Mutating a minibinder against an Arabidopsis thylakoid lumen protein

Our target is the chloroplastic thylakoid lumenal 15 kDa protein 1 of Arabidopsis thaliana.

Target sequence: FKGGGPYGQGVTRGQDLSGKDFSGQTLIRQDFKTSILRQANFKGAKLLGASFFDADLTGADLSEADLRGADFSLANVTKVNLTNANLEGATVTGNTSFKGSNITGADFTDVPLRDDQRVYLCKVADGVNATTGNATRDTLLCN

Starting binder: QRTEEEIREIRRPMVDVFDELLEQNPNLTAEQIAALLKALRPEFKDVDDSFIKETFEAYIASRR

In silico complex, binder last:
Amino acid sequence: FKGGGPYGQGVTRGQDLSGKDFSGQTLIRQDFKTSILRQANFKGAKLLGASFFDADLTGADLSEADLRGADFSLANVTKVNLTNANLEGATVTGNTSFKGSNITGADFTDVPLRDDQRVYLCKVADGVNATTGNATRDTLLCN
Amino acid sequence: QRTEEEIREIRRPMVDVFDELLEQNPNLTAEQIAALLKALRPEFKDVDDSFIKETFEAYIASRR
Repeated sequence: FKGGGPYGQGVTRGQDLSGKDFSGQTLIRQDFKTSILRQANFKGAKLLGASFFDADLTGADLSEADLRGADFSLANVTKVNLTNANLEGATVTGNTSFKGSNITGADFTDVPLRDDQRVYLCKVADGVNATTGNATRDTLLCN
Repeated sequence: QRTEEEIREIRRPMVDVFDELLEQNPNLTAEQIAALLKALRPEFKDVDDSFIKETFEAYIASRR
């Protein structure tokens, strides 16, 4: 792990941080662009406005994370635990894939989605976000 | 056919160069970015211009 200052802004871009434990950390606006974060632990992290542009999050744990305004454009978000995450206003431009991810209780309020993304997410949506009180299906506009 | 991981390996150094170029001239177009990227980094000379432009446009859109 290179550039390991306590808050790491700008020092986490392009790094291999696989398996790293960030749980509960305050990482507001943290720059993870192009990083490798396979199986990284972000459980309960505060990631408001963080950028995961073109990052590999395969198998990561983002459960209970505050991801409001986070950027997942071109990211690999497959097999990710997103249970109870707050993704309000997050960006998923490009080919962001959620295949195999657990989105139970995730809040997708104001997330722009392509039709194919929405169709897939609606097939697997379930639950209610414990913090926002919004049902995942409602936030995806499923119906 | 390239895997998704191989594609990301190609894009990773691009993003750093995008930021460097935009810091010097924030008004660069996608065409100018592709030309400058190839001039600065010979490893991109065989990368399709359309791939570079699409990556750059996704990057600009993600910045809000």

Nobody has measured binding here; every structure and outcome we discuss is a computed prediction.

Mutant 1. We begin with Glu5→Asp in the binder's first helix. The starting design, our first incumbent, has no reliable placement on the target, so Glu5 has no contacts we can name. The predicted binding verdict is neutral. The shorter acid leaves the placement unresolved, and we keep Glu5.

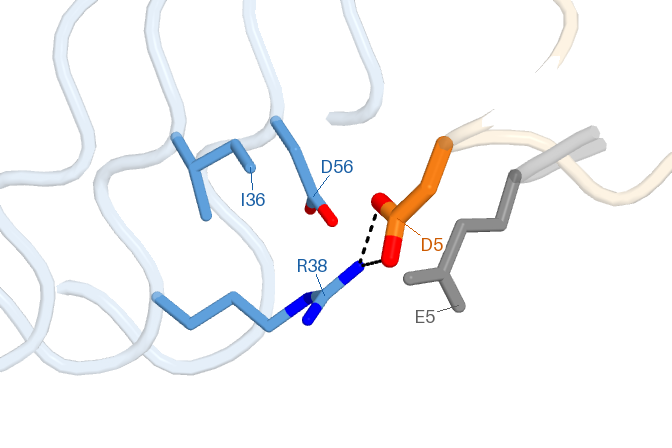
Glu5→Asp, with the old side chain in gray, the new one in orange, and target Ile36, Arg38 and Asp56 in blue. Only one of the repeated predictions is pictured each time, with dashes for its possible hydrogen bonds; the text goes by what most predictions agree on, which may be fewer bonds.

Mutant 2. Next door, Glu4→Ser trades an acid, its partners equally unknown, for a small hydroxyl group. Predicted affinity dips slightly. We still have no trustworthy complex to explain why, and Glu4 stays.

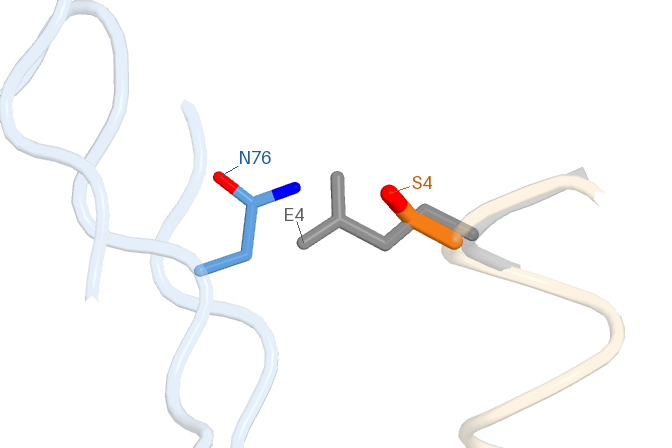
Glu4→Ser, shown with target Asn76.

Mutant 3. Over in helix 3, Ala58→Met puts a long, flexible hydrophobe where a methyl group has no assignable contacts. Next to the incumbent, this mutant is predicted to bind about equally well. Its docking remains uncertain, so we set it aside.

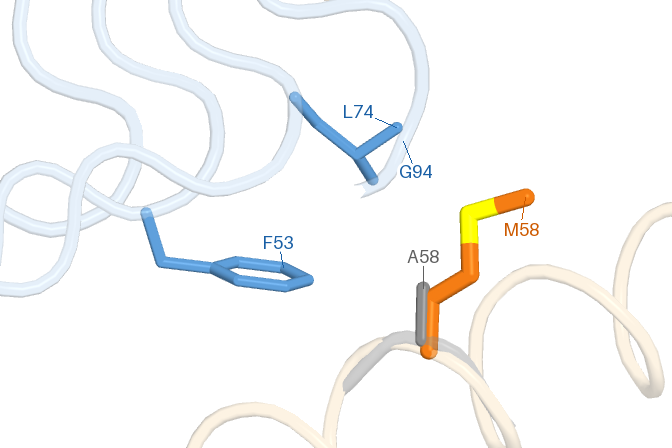
Ala58→Met, shown with target Phe53, Leu74 and Gly94.

Mutant 4. Now take Glu4→Pro/Arg12→His/Ala58→Thr, which alters helices 1 and 3 at positions with no established partners. The computed call is worse. No clear binding mode emerges, and we cannot divide the blame among the mutations. The starting design stands.

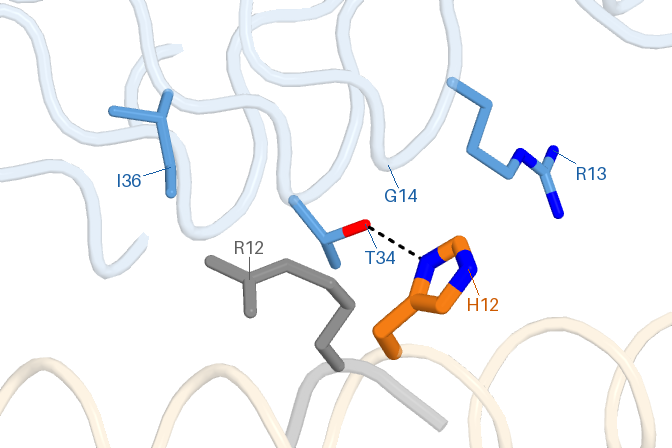
Arg12→His from the triple mutant, shown with target Arg13, Gly14, Thr34 and Ile36.

Mutant 5. Ala58→Ile replaces that same alanine, still without known contacts, with a branched hydrophobe. The predicted verdict is favorable, and this becomes the incumbent. The binder now takes a definite position, with Ile58 resting against target Leu74. Since methionine brings no gain, greasiness alone seems insufficient; the stiffer, more compact isoleucine probably fits this surface better.

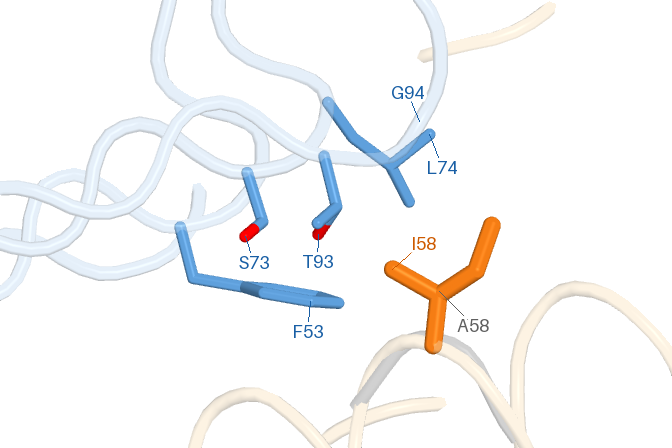
Ala58→Ile, shown with target Phe53, Ser73, Leu74, Thr93 and Gly94.

Mutant 6. On this new background we revisit Glu5→Asp, where the glutamate makes no consistent contact with the target. Predicted affinity is essentially flat, so the incumbent stays. Asp5 forms a salt bridge with target Arg38 but also lies near target Asp56, and binder Arg64 gains contact with target Gly69. Attraction and repulsion at position 5 may roughly cancel.

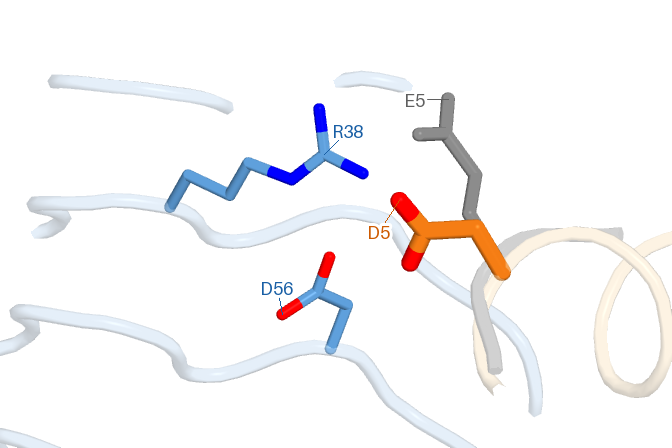
Glu5→Asp, shown with target Arg38 and Asp56.

Mutant 7. Ser62→His changes a helix 3 serine that sits against target Phe53 and hydrogen-bonds to target Asp71. Compared with the incumbent, the mutant is expected to bind worse, and we drop it. The binder can no longer be placed with confidence. Plausibly, an imidazole ring is too bulky for a spot where a small hydroxyl reaches the carboxylate.

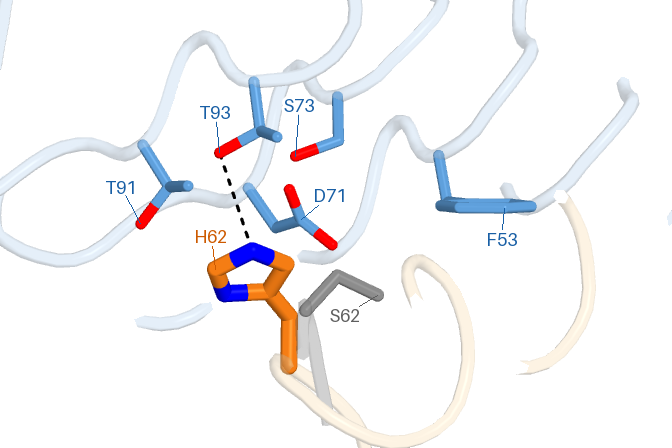
Ser62→His, shown with target Phe53, Asp71, Ser73, Thr91 and Thr93.

Mutant 8. Consider Arg8→Val/Val15→Asp/Ser62→Gln. In helix 1, Arg8 lies against target Asp54, pairs with its charge and hydrogen-bonds to the backbone of target Leu74, while Val15 touches target Thr34 and Phe53. Ser62 meets target Phe53 and Asp71. The computed call is far worse, and we keep none of it. The complex loses its definition. Removing a salt bridge and pushing a charge against an aromatic ring could both hurt, though neither is tested alone.

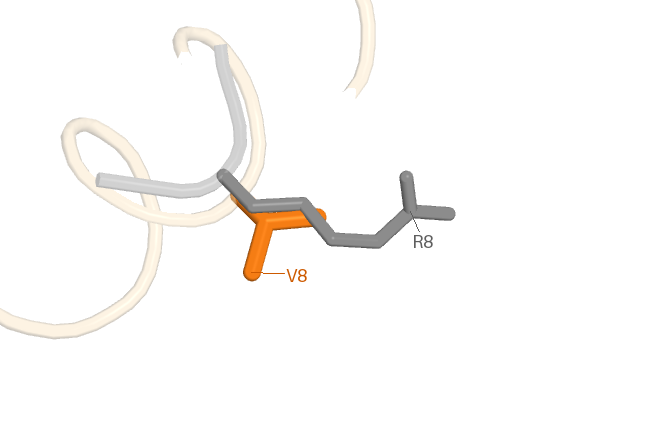
Arg8→Val, with the old binder overlaid on the new pose and no target residue near enough to draw.

Mutant 9. Arg11→Tyr/Arg12→Thr/Tyr59→Met again spans helices 1 and 3. Arg11 leans on target Asp54 and Leu74, salt-bridging the former. Arg12 lies across target Gly14, Thr34 and Ile36 and hydrogen-bonds to the Thr34 backbone, while binder Tyr59 covers target Lys33 and Phe53. The predicted verdict is strongly unfavorable, and the incumbent holds. No dependable docking survives, perhaps because polar anchors and aromatic packing are disturbed together.

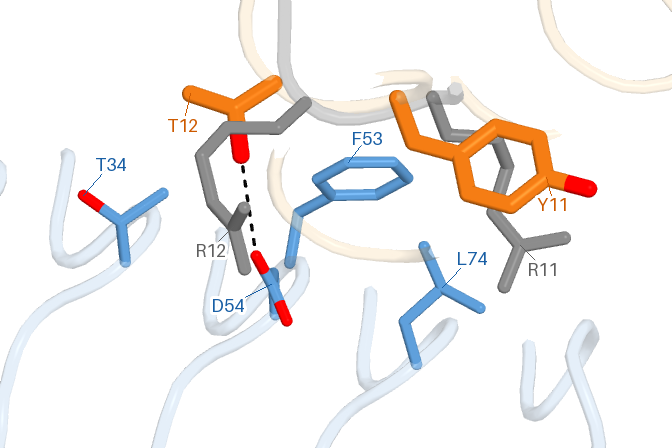
Arg11→Tyr/Arg12→Thr, with the old binder overlaid on the new pose, shown with target Thr34, Phe53, Asp54 and Leu74.

Mutant 10. Arg12→His now comes alone, replacing the arginine that spans target Gly14, Thr34 and Ile36. Predicted affinity goes down, so Arg12 stays. With histidine the binder's position is uncertain. Shorter and mostly uncharged, it probably cannot reproduce arginine's reach to the target backbone.

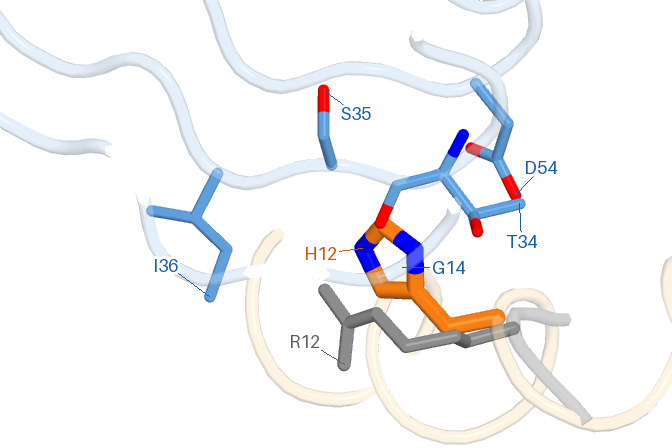
Arg12→His, shown with target Gly14, Thr34, Ser35, Ile36 and Asp54.

Mutant 11. Leu36→Ala/Ala61→Ile/Arg63→Leu changes one residue in helix 2 and two in helix 3, none in sustained contact with the target. Next to the incumbent, this mutant is predicted to bind far better, and all three mutations carry forward. Ile61 just grazes target Thr93, and the other two still have no stable partner. That hardly explains so large a gain. The helices may pack differently, but we cannot credit any single mutation.

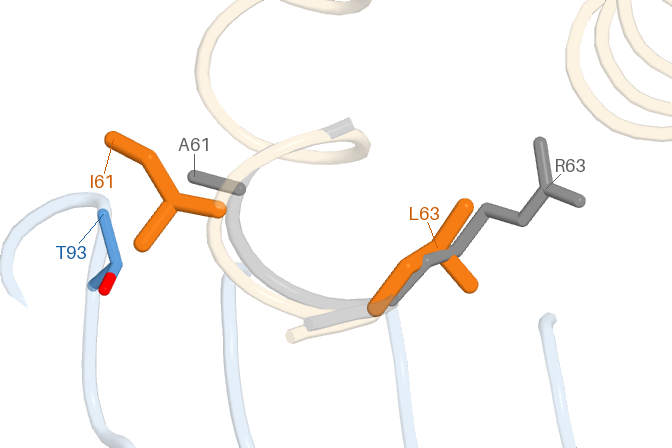
Ala61→Ile/Arg63→Leu, shown with target Thr93.

Mutant 12. Gln32→Glu adds a negative charge in helix 2, where the glutamine has no regular partner on the target. The computed call is better, giving us a new incumbent. Glu32 has no such partner either, so contacts offer no explanation; an effect on helix stability or overall charge is only a guess.

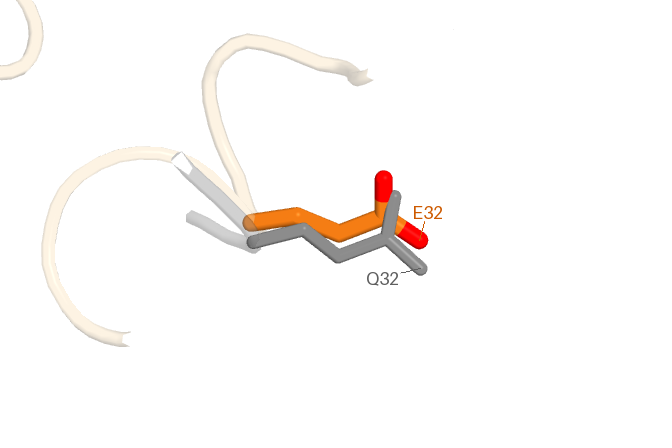
Gln32→Glu, with no target residue close enough to show.

Mutant 13. Arg12→Lys keeps the charge of a residue that, in this incumbent, touches target Gly14 and Thr34 and hydrogen-bonds to the Thr34 backbone. The predicted verdict is unfavorable, and we retain arginine. Lysine touches both residues but bonds to the Gly14 backbone instead. Binder Arg8 gains packing against target Asp54 and Ala75, while binder Ile58 loses target Phe53. Charge alone seems insufficient: the guanidinium group may help set how the whole binder sits.

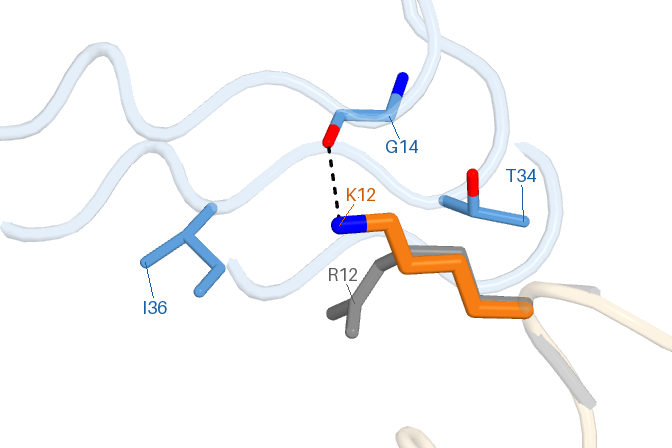
Arg12→Lys, shown with target Gly14, Thr34 and Ile36.

Mutant 14. Arg12→Tyr puts an aromatic ring in place of that same arginine on target Gly14 and Thr34. Predicted affinity falls sharply, and the incumbent remains. The binder no longer has a credible placement. A rigid, neutral ring presumably matches neither arginine's flexible reach nor its hydrogen-bonding geometry.

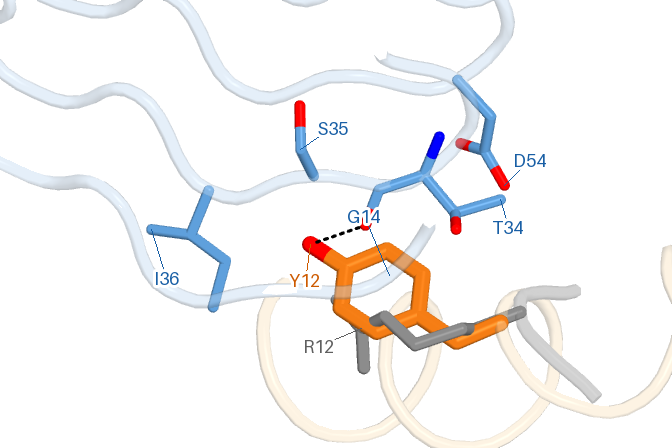
Arg12→Tyr, shown with target Gly14, Thr34, Ser35, Ile36 and Asp54.

Our best design overall is therefore mutant 12, carrying Gln32→Glu/Leu36→Ala/Ala58→Ile/Ala61→Ile/Arg63→Leu. It is predicted to bind far better than the start, with a confidently modelled interface.

Final binder: QRTEEEIREIRRPMVDVFDELLEQNPNLTAEEIAAALKALRPEFKDVDDSFIKETFEIYIISLR

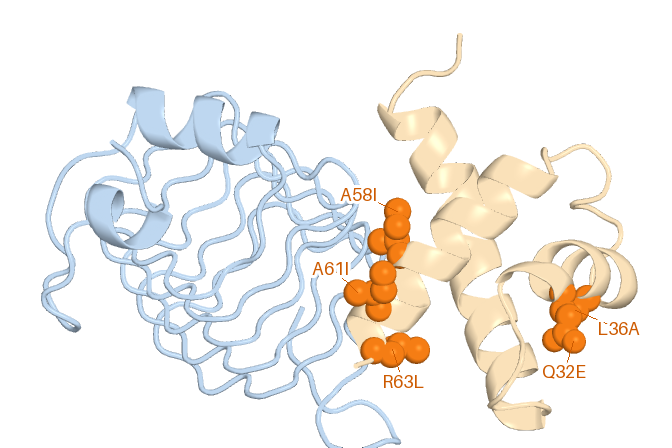
The final complex, with the target in pale blue, the binder in pale orange, and side chains that differ from the start as orange spheres.

So what does this target want? The predictions favor two helices laid against its loops. Helix 1 supplies mostly polar anchors: Arg8 and Arg11 pair with target Asp54, and Arg12 bonds to the backbone of target Thr34. Binder Asp16 and Asp19, never varied here, pair with target Arg13. Binder Glu4 hydrogen-bonds to target Asn76, and either acid at position 5 can meet target Arg38, though target Asp56 is close by.

The packing centers on target Phe53, which meets binder Val15, Ile58, Tyr59 and Ser62. The predictions favor a branched hydrophobe at 58, also reaching target Leu74 and Thr93, and a small hydroxyl at 62 for target Asp71. They also favor binder Glu32 and, as a group, Ala36, Ile61 and Leu63, for reasons the contacts leave open. They argue against histidine, lysine or tyrosine at 12, against histidine at 62, and against replacing several interface residues at once.